# Reading a binder interface on a radial spoke protein

Let's begin with a methionine. It sits on a helix of our target, the radial spoke head 14 homolog from Percomorphaceae, and side chains from two helices of an 82-residue minibinder gather around it.

Here is the target, possibly just one domain of the protein: PEHPQNQREDSYLILMDPNRAPVAFGRRAVPQLFEQLQVQDPAHKVRALTSLCDLVHDPERLYQTVTGGFLEQLQVQLQDEDDAVRSKTCELLHLVMNHSIGR

And here is the starting binder: SKRKVLRALIRMLKKVRKNPNLSAEEARKAIEEAIKQLKKEGMKSPVKDFSFLAKIFKENPKLKSKEKRFLIKTAISILEAQ

A model of the two together, with the target as the first chain:
């Protein structure tokens, strides 16, 4: 089992994070993750919502989420048939609404 | 005073959150009562937040009790941050 490891092992693990969606660079990060909520696959939605939960701890990303009209899109996700999608959506709403900018 | 109103609303919402069978109608009515009191105090920001929550409860009848109680926790946290 002592096989040479790929020099990009850390990069591979980052790309294969099962709980996160890939995050676009710069100002596209939040809008692109919200675009991913339009897909039908609940696992993809949960990963996007989880990445959004990470991102909204940054005040600039939170501001973008609130001012971009994305909260109404989260309301739609509360009707998703998947329990994990609904639960993660509630977590994101909590984070957004409890921050001073989100109020 | 604003502090007395906020404390009373928080107490009321904590009681609502303890209901393991919380219905959407009960959650919405509690939020609407809070909106009424917050408007009387001139607190525009929490009124906007609570109006969004009331709309959620009205428009999402399929929310489970756990999810409704979690959103009441969010309402409590908003008031505690005032």
């Amino acid at each position: 089992p002592e096989h040479p490891q790929n020099q990009r092992e850390d990069s591979y693990l980052i790309l294969m994070d099962p709980n996160r969606a890939p995050v676009a660079f710069g100002r596209r990060a939040v809008p692109q993750l919200f675009e991913q909520l339009q897909v039908q696959d609940p696992a993809h939605k949960v990963r996007a919502l989880t990445s959004l939960c990470d991102l909204v701890h940054d005040p600039e990303r939170l501001y973008q989420t609130v001012t971009g009209g994305f909260l109404e899109q989260l309301q739609v996700q509360l009707q998703d048939e998947d329990d994990a999608v609904r639960s993660k959506t509630c977590e994101l709403l909590h984070l957004v609404m409890n921050h001073s900018i989100g109020r | 005073s604003k502090r007395k109103v906020l404390r009373a609303l928080i107490r009321m919402l904590k009681k609502v959150r303890k209901n393991p069978n919380l219905s959407a109608e009960e959650a919405r009515k509690a939020i609407e009562e809070a909106i009424k009191q917050l408007k009387k105090e001139g607190m525009k920001s929490p009124v906007k937040d609570f109006s969004f929550l009331a709309k959620i409860f009205k428009e999402n009848p399929k929310l489970k009790s756990k999810e409704k109680r979690f959103l009441i926790k969010t309402a409590i946290s908003i008031l505690e941050a005032q």

That methionine is the target's M97. Near it lie the leucines L71, L78 and L93, and farther along come the polar Q79, D83 and R86. The binder meets them with helix 3, helix 4 and the loop between.

Every structure and every change in binding here comes from computation, and none has been observed. Each design makes substitutions in the best binder so far, which we'll call the parent sequence.

## 1. N60K

With N60K, the modelled interface deteriorates sharply. The binder's loop residue N60 hydrogen-bonds to the target's Q79. Lysine is longer and cannot accept a hydrogen bond, which may matter, but the variant has no reliable placement to inspect.

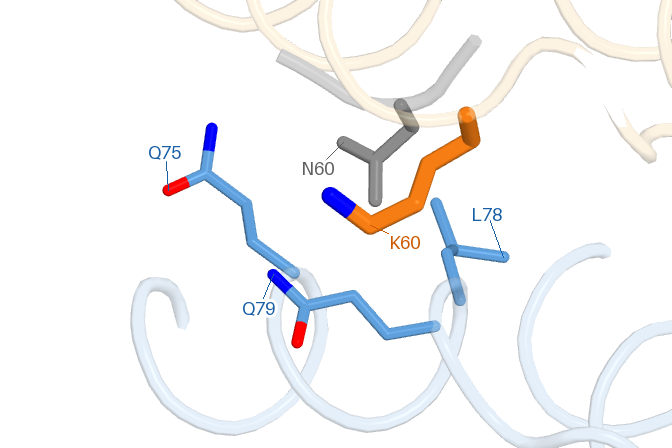
N60K near the target's Q75, L78 and Q79, with the old side chain gray, the new one orange and target residues blue. Each close-up shows one of several predicted models, with close polar atoms joined by dashes; the description keeps to bonds found in a majority of the models.

## 2. F52P

F52P scores far below the parent sequence. On binder helix 3, F52 rests against the target's L71, L93 and M97. Proline removes that aromatic ring and tends to disrupt helices; either could explain why no convincing complex emerges.

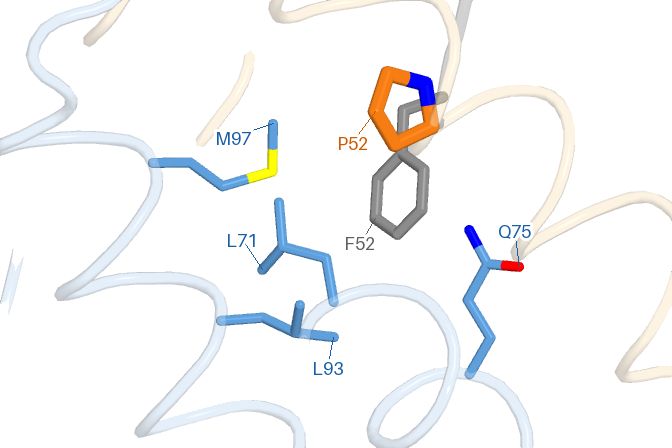
F52P beside the target's L71, Q75, L93 and M97.

## 3. F52G + E59D

By the model, F52G + E59D is much less likely to bind. Glycine gives up the ring, while aspartate shortens the helix 3 side chain that hydrogen-bonds to the target's Q75. The binder's position becomes uncertain, and we cannot divide the blame.

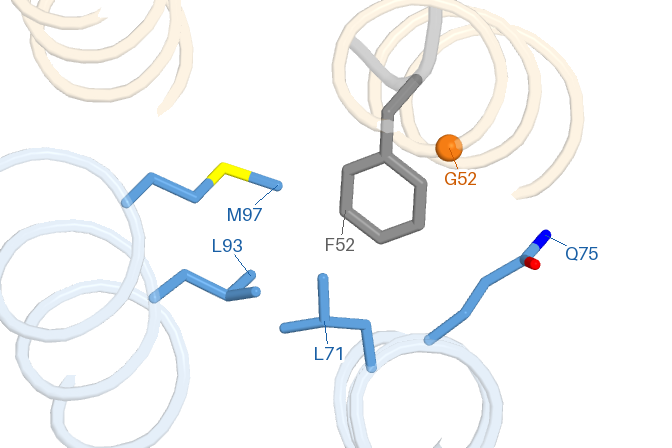
F52G with target residues L71, Q75, L93 and M97.

## 4. F52S + E67T

F52S + E67T also falls far below the parent sequence. Serine is small and polar for a hydrophobic patch. On helix 4, E67 forms a salt bridge with the target's R86, which neutral threonine cannot do. Without a dependable structure, both remain suspects.

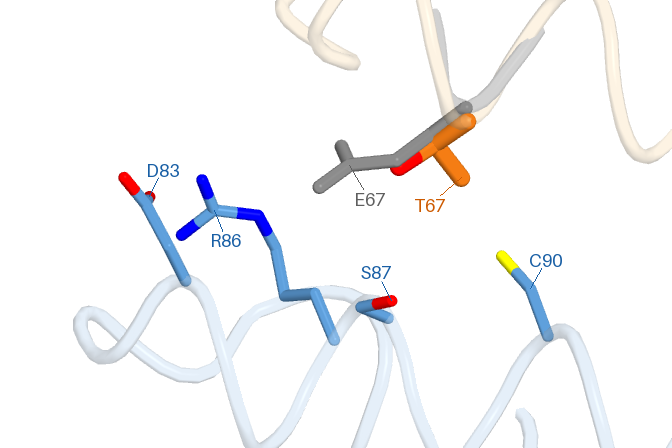
E67T, laid onto the parent's pose, near the target's D83, R86, S87 and C90.

## 5. F52I

Under F52I, the modelled interface deteriorates badly, and the binder finds no clear seat. Isoleucine is hydrophobic too, so greasiness alone seems insufficient. Spanning the target's L71, L93 and M97 may take phenylalanine's reach and flat shape.

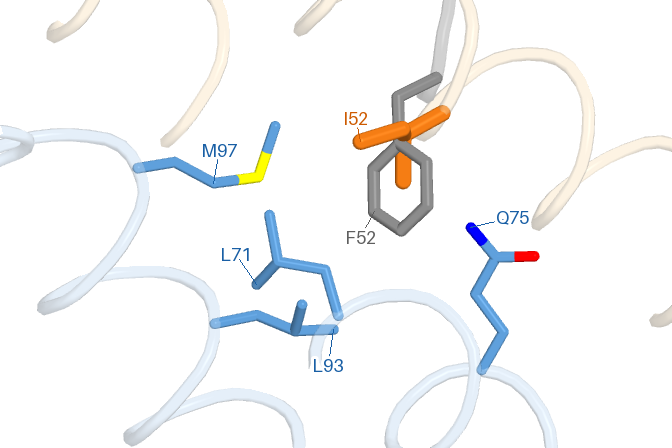
F52I facing the target's L71, Q75, L93 and M97.

## 6. E67R

E67R makes binding far less likely, by the model. The binder's E67 has mixed surroundings: it pairs with the target's R86 but lies close to the negative D83. Arginine would reverse both relationships, perhaps repelling R86, though the predicted complex is too uncertain to tell.

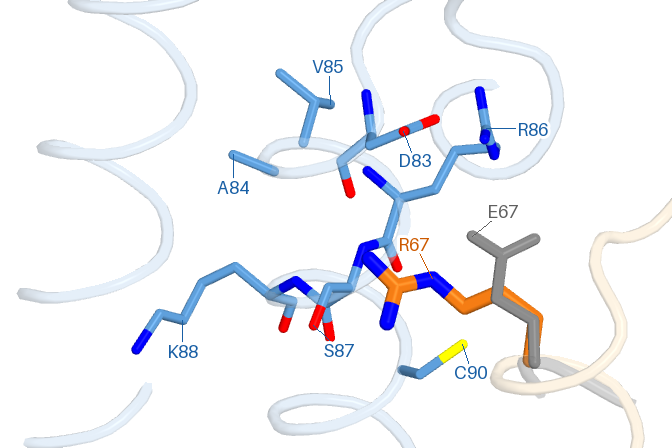
E67R, laid onto the parent's pose, with target residues including D83, R86, S87 and C90.

## 7. E67F

E67F scores far below the parent sequence, again without a trustworthy placement. A bulky ring with no hydrogen-bonding groups replaces the salt bridge, and presumably suits the target's D83, R86 and S87 poorly.

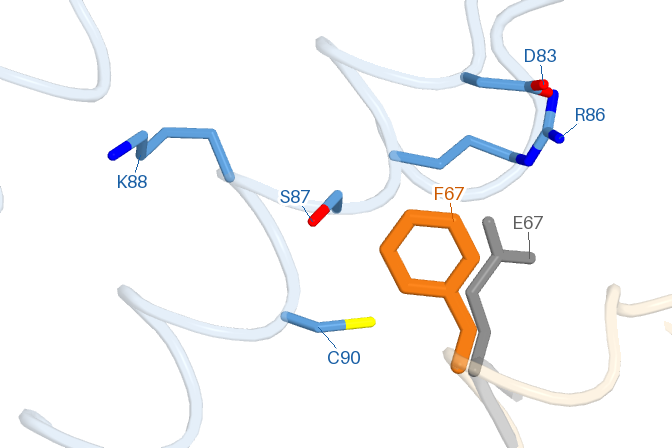
E67F, laid onto the parent's pose, with target residues including D83, R86, S87 and C90.

## 8. S1D + E67H

With S1D + E67H, the modelled interface deteriorates, though less drastically. Binder position 1 makes no lasting target contact either way. H67 still lies against the target's R86 and C90 and hydrogen-bonds to S87, while the binder's K66 gains a salt bridge to D83. These gains may not repay the lost bridge to R86, but S1D could also contribute.

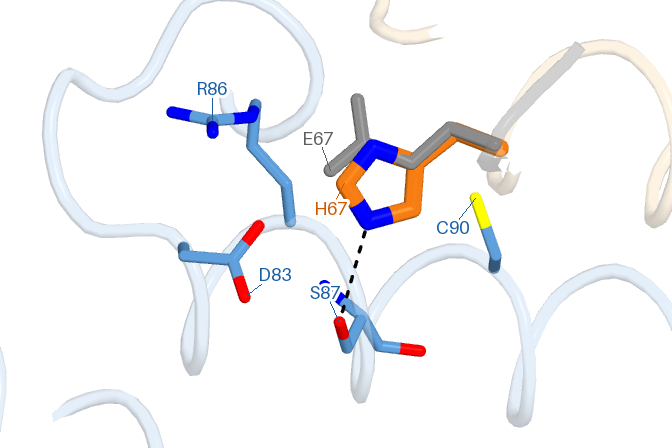
E67H among the target's D83, R86, S87 and C90.

## 9. D49A

D49A is more likely to bind, by the model. On helix 3, D49 leans on the target's M97, whereas alanine only grazes it, and the binder's F52 loses touch with L93. So the contacts don't explain the gain. Perhaps removing a charge beside methionine helps, or alanine steadies the helix. D49A enters the parent sequence.

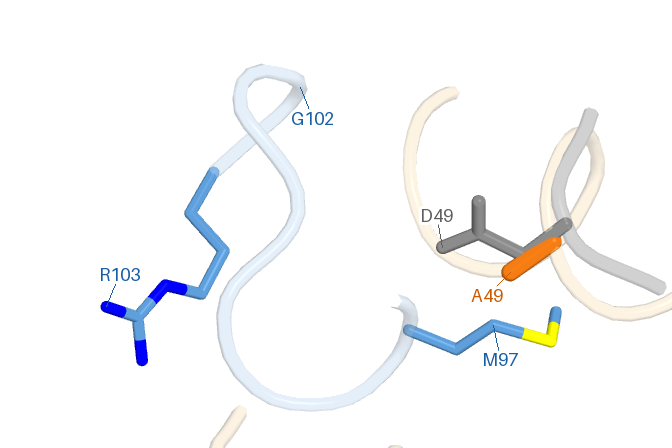
D49A near the target's M97, G102 and R103.

## 10. E67Q + A81G

The modelled interface improves with E67Q + A81G. Glutamine has about glutamate's length, but is neutral and both donates and accepts hydrogen bonds. The salt bridge and the close like charges give way to hydrogen bonds with the target's D83, including its backbone, R86 and S87. Contact with C90 remains.

Elsewhere, the binder's A49 meets I101, N60 meets L78, F52 trades L71 for L93, and E59 loses its bond to Q75. Position 81, on helix 4, has no steady target contact before or after. That makes Q67 the likelier cause, although it is never tested alone. Both substitutions carry forward.

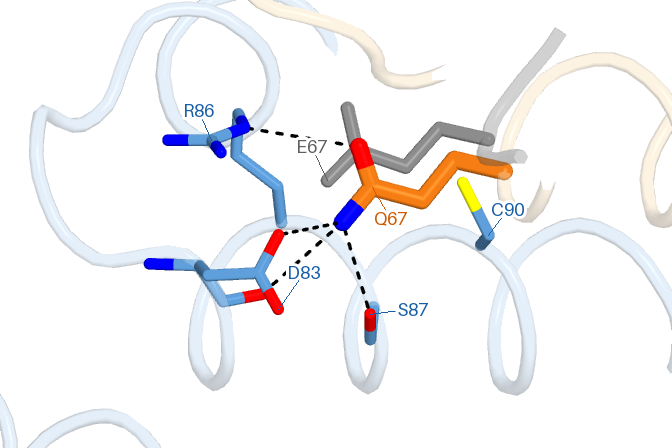
E67Q among the target's D83, R86, S87 and C90.

## 11. F52Y

F52Y scores far below the new parent sequence. Tyrosine touches the same target residues as phenylalanine now does, Q75, L93 and M97, while the binder's distant K64 loses its contact and salt bridge with D83. The local contacts offer no explanation; the added hydroxyl may be awkward to bury.

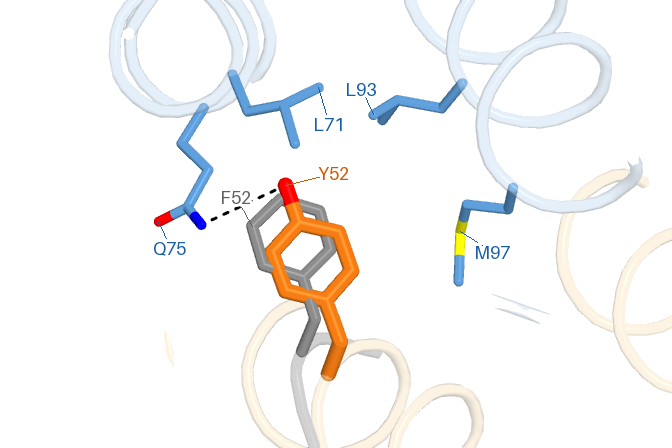
F52Y beside the target's L71, Q75, L93 and M97.

## 12. K62N + L71S

K62N + L71S is, by the model, much less likely to bind. The binder's loop residue K62 forms a salt bridge with the target's E81 and a backbone hydrogen bond to R86; asparagine instead bonds to the backbone of Q79. On helix 4, the binder's own L71 sits against C90, which serine hardly reaches. K64 also loses its bridge to D83. Either substitution could be responsible.

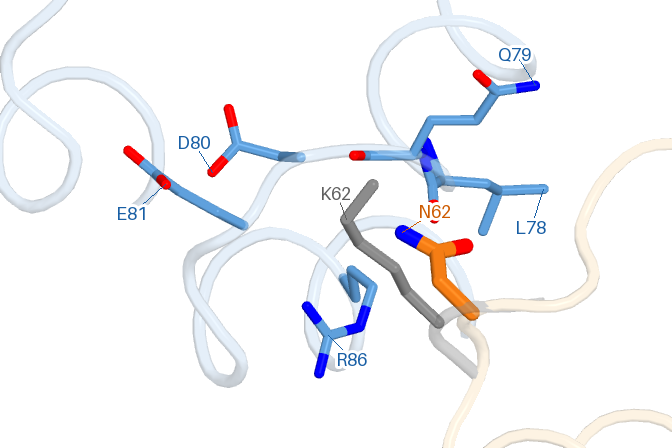
K62N near the target's L78, Q79, D80, E81 and R86.

## 13. Q67K

With Q67K, the modelled interface deteriorates steeply, leaving no credible arrangement. Lysine cannot accept hydrogen bonds as glutamine does and, like arginine, would put positive charge beside the target's R86. I read this as a spot that prefers a neutral amide.

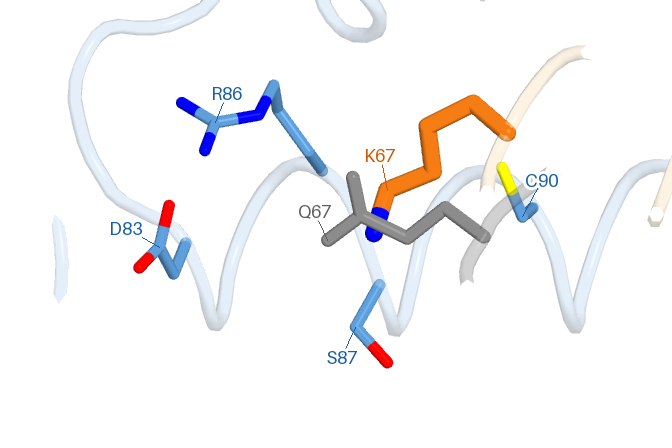
Q67K with target residues D83, R86, S87 and C90.

## 14. P61T

P61T scores above the parent sequence. The binder's loop proline makes no steady contact, but threonine hydrogen-bonds to the target's Q79 through both backbone and side chain. It supplies the backbone NH and hydroxyl that proline lacks, a plausible reason for the gain. Meanwhile, the binder's F52 regains the target's L71 and I56 picks up Q75, while A49 leaves I101 and K64 sits less snugly against D83. We keep P61T.

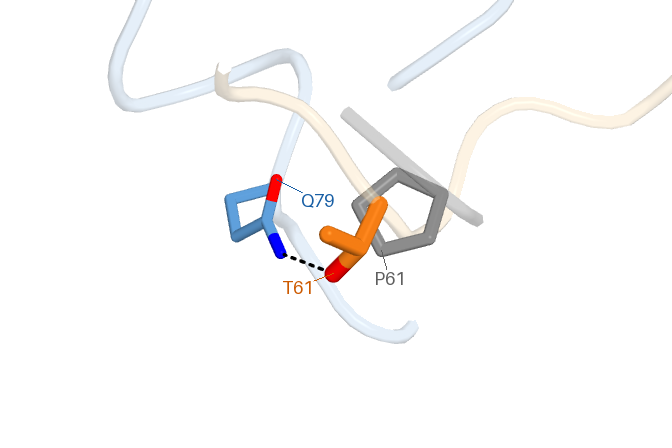
P61T next to the target's Q79.

## 15. F70W

F70W scores about level with the parent sequence. On helix 4, F70 covers the target's C90, E91 and H94, and tryptophan exchanges H94 for S87. The binder's K73 now touches H94, while T61 loses its side-chain bond to Q79. These changes may cancel out, and F70 stays.

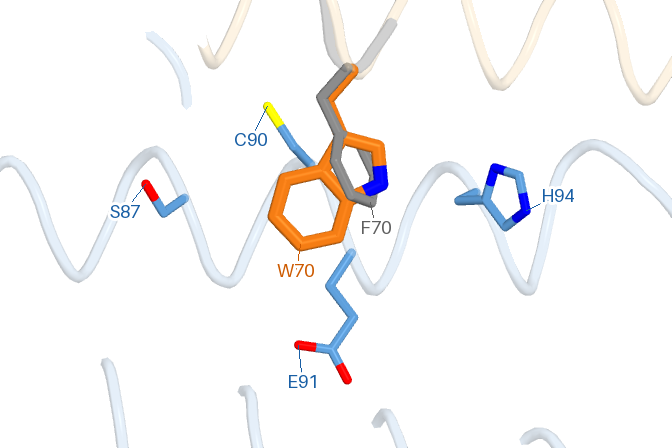
F70W against the target's S87, C90, E91 and H94.

## 16. I56H + L63K

For I56H + L63K, the model makes binding far less likely. The binder's I56, on helix 3, and L63, in the loop, both contact the target's L78, and also touch Q75 and R86 respectively. More polar replacements could spoil that hydrophobic cover, but with no settled pose we cannot separate their effects.

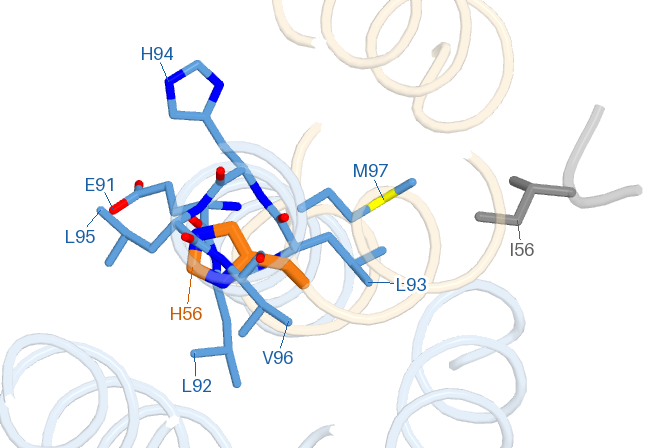
I56H, laid onto the parent's pose, with target residues including L93, H94 and M97.

## What this target wants

The best binder overall is design 14, carrying D49A + P61T + E67Q + A81G. It scores far above the start, and its interface is predicted with confidence.

Here is its sequence: SKRKVLRALIRMLKKVRKNPNLSAEEARKAIEEAIKQLKKEGMKSPVKAFSFLAKIFKENTKLKSKQKRFLIKTAISILEGQ

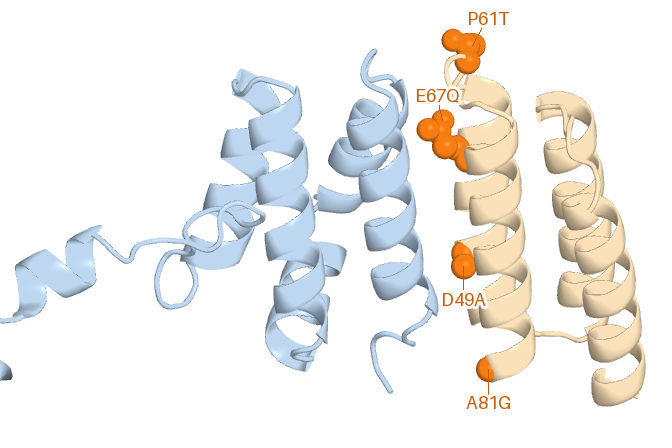
The final complex, with the target pale blue, the binder pale orange and side chains that differ from the start as orange spheres.

So what do the predictions favor? First, hydrophobic cover. The binder's F52 spans the target's L71, L93 and M97, and nothing tried in its place matches it. Binder residues L53, T74 and I78 also surround M97, with alanine preferred to aspartate at nearby position 49. I56 and L63 cover L78, and the binder's L71 meets C90, though these three were changed only in paired substitutions. Position 70 accepts either aromatic ring tried.

Second, well-matched polar partners. The predictions favor the binder's T61 for the target's Q79 and a neutral Q67 amid D83, R86 and S87, with K62 pairing with E81, and K64 and K66 with D83. They argue against lysine at 60, positive charge or a bulky ring at 67, and any of the tested departures from phenylalanine at 52, even one as small as an added hydroxyl.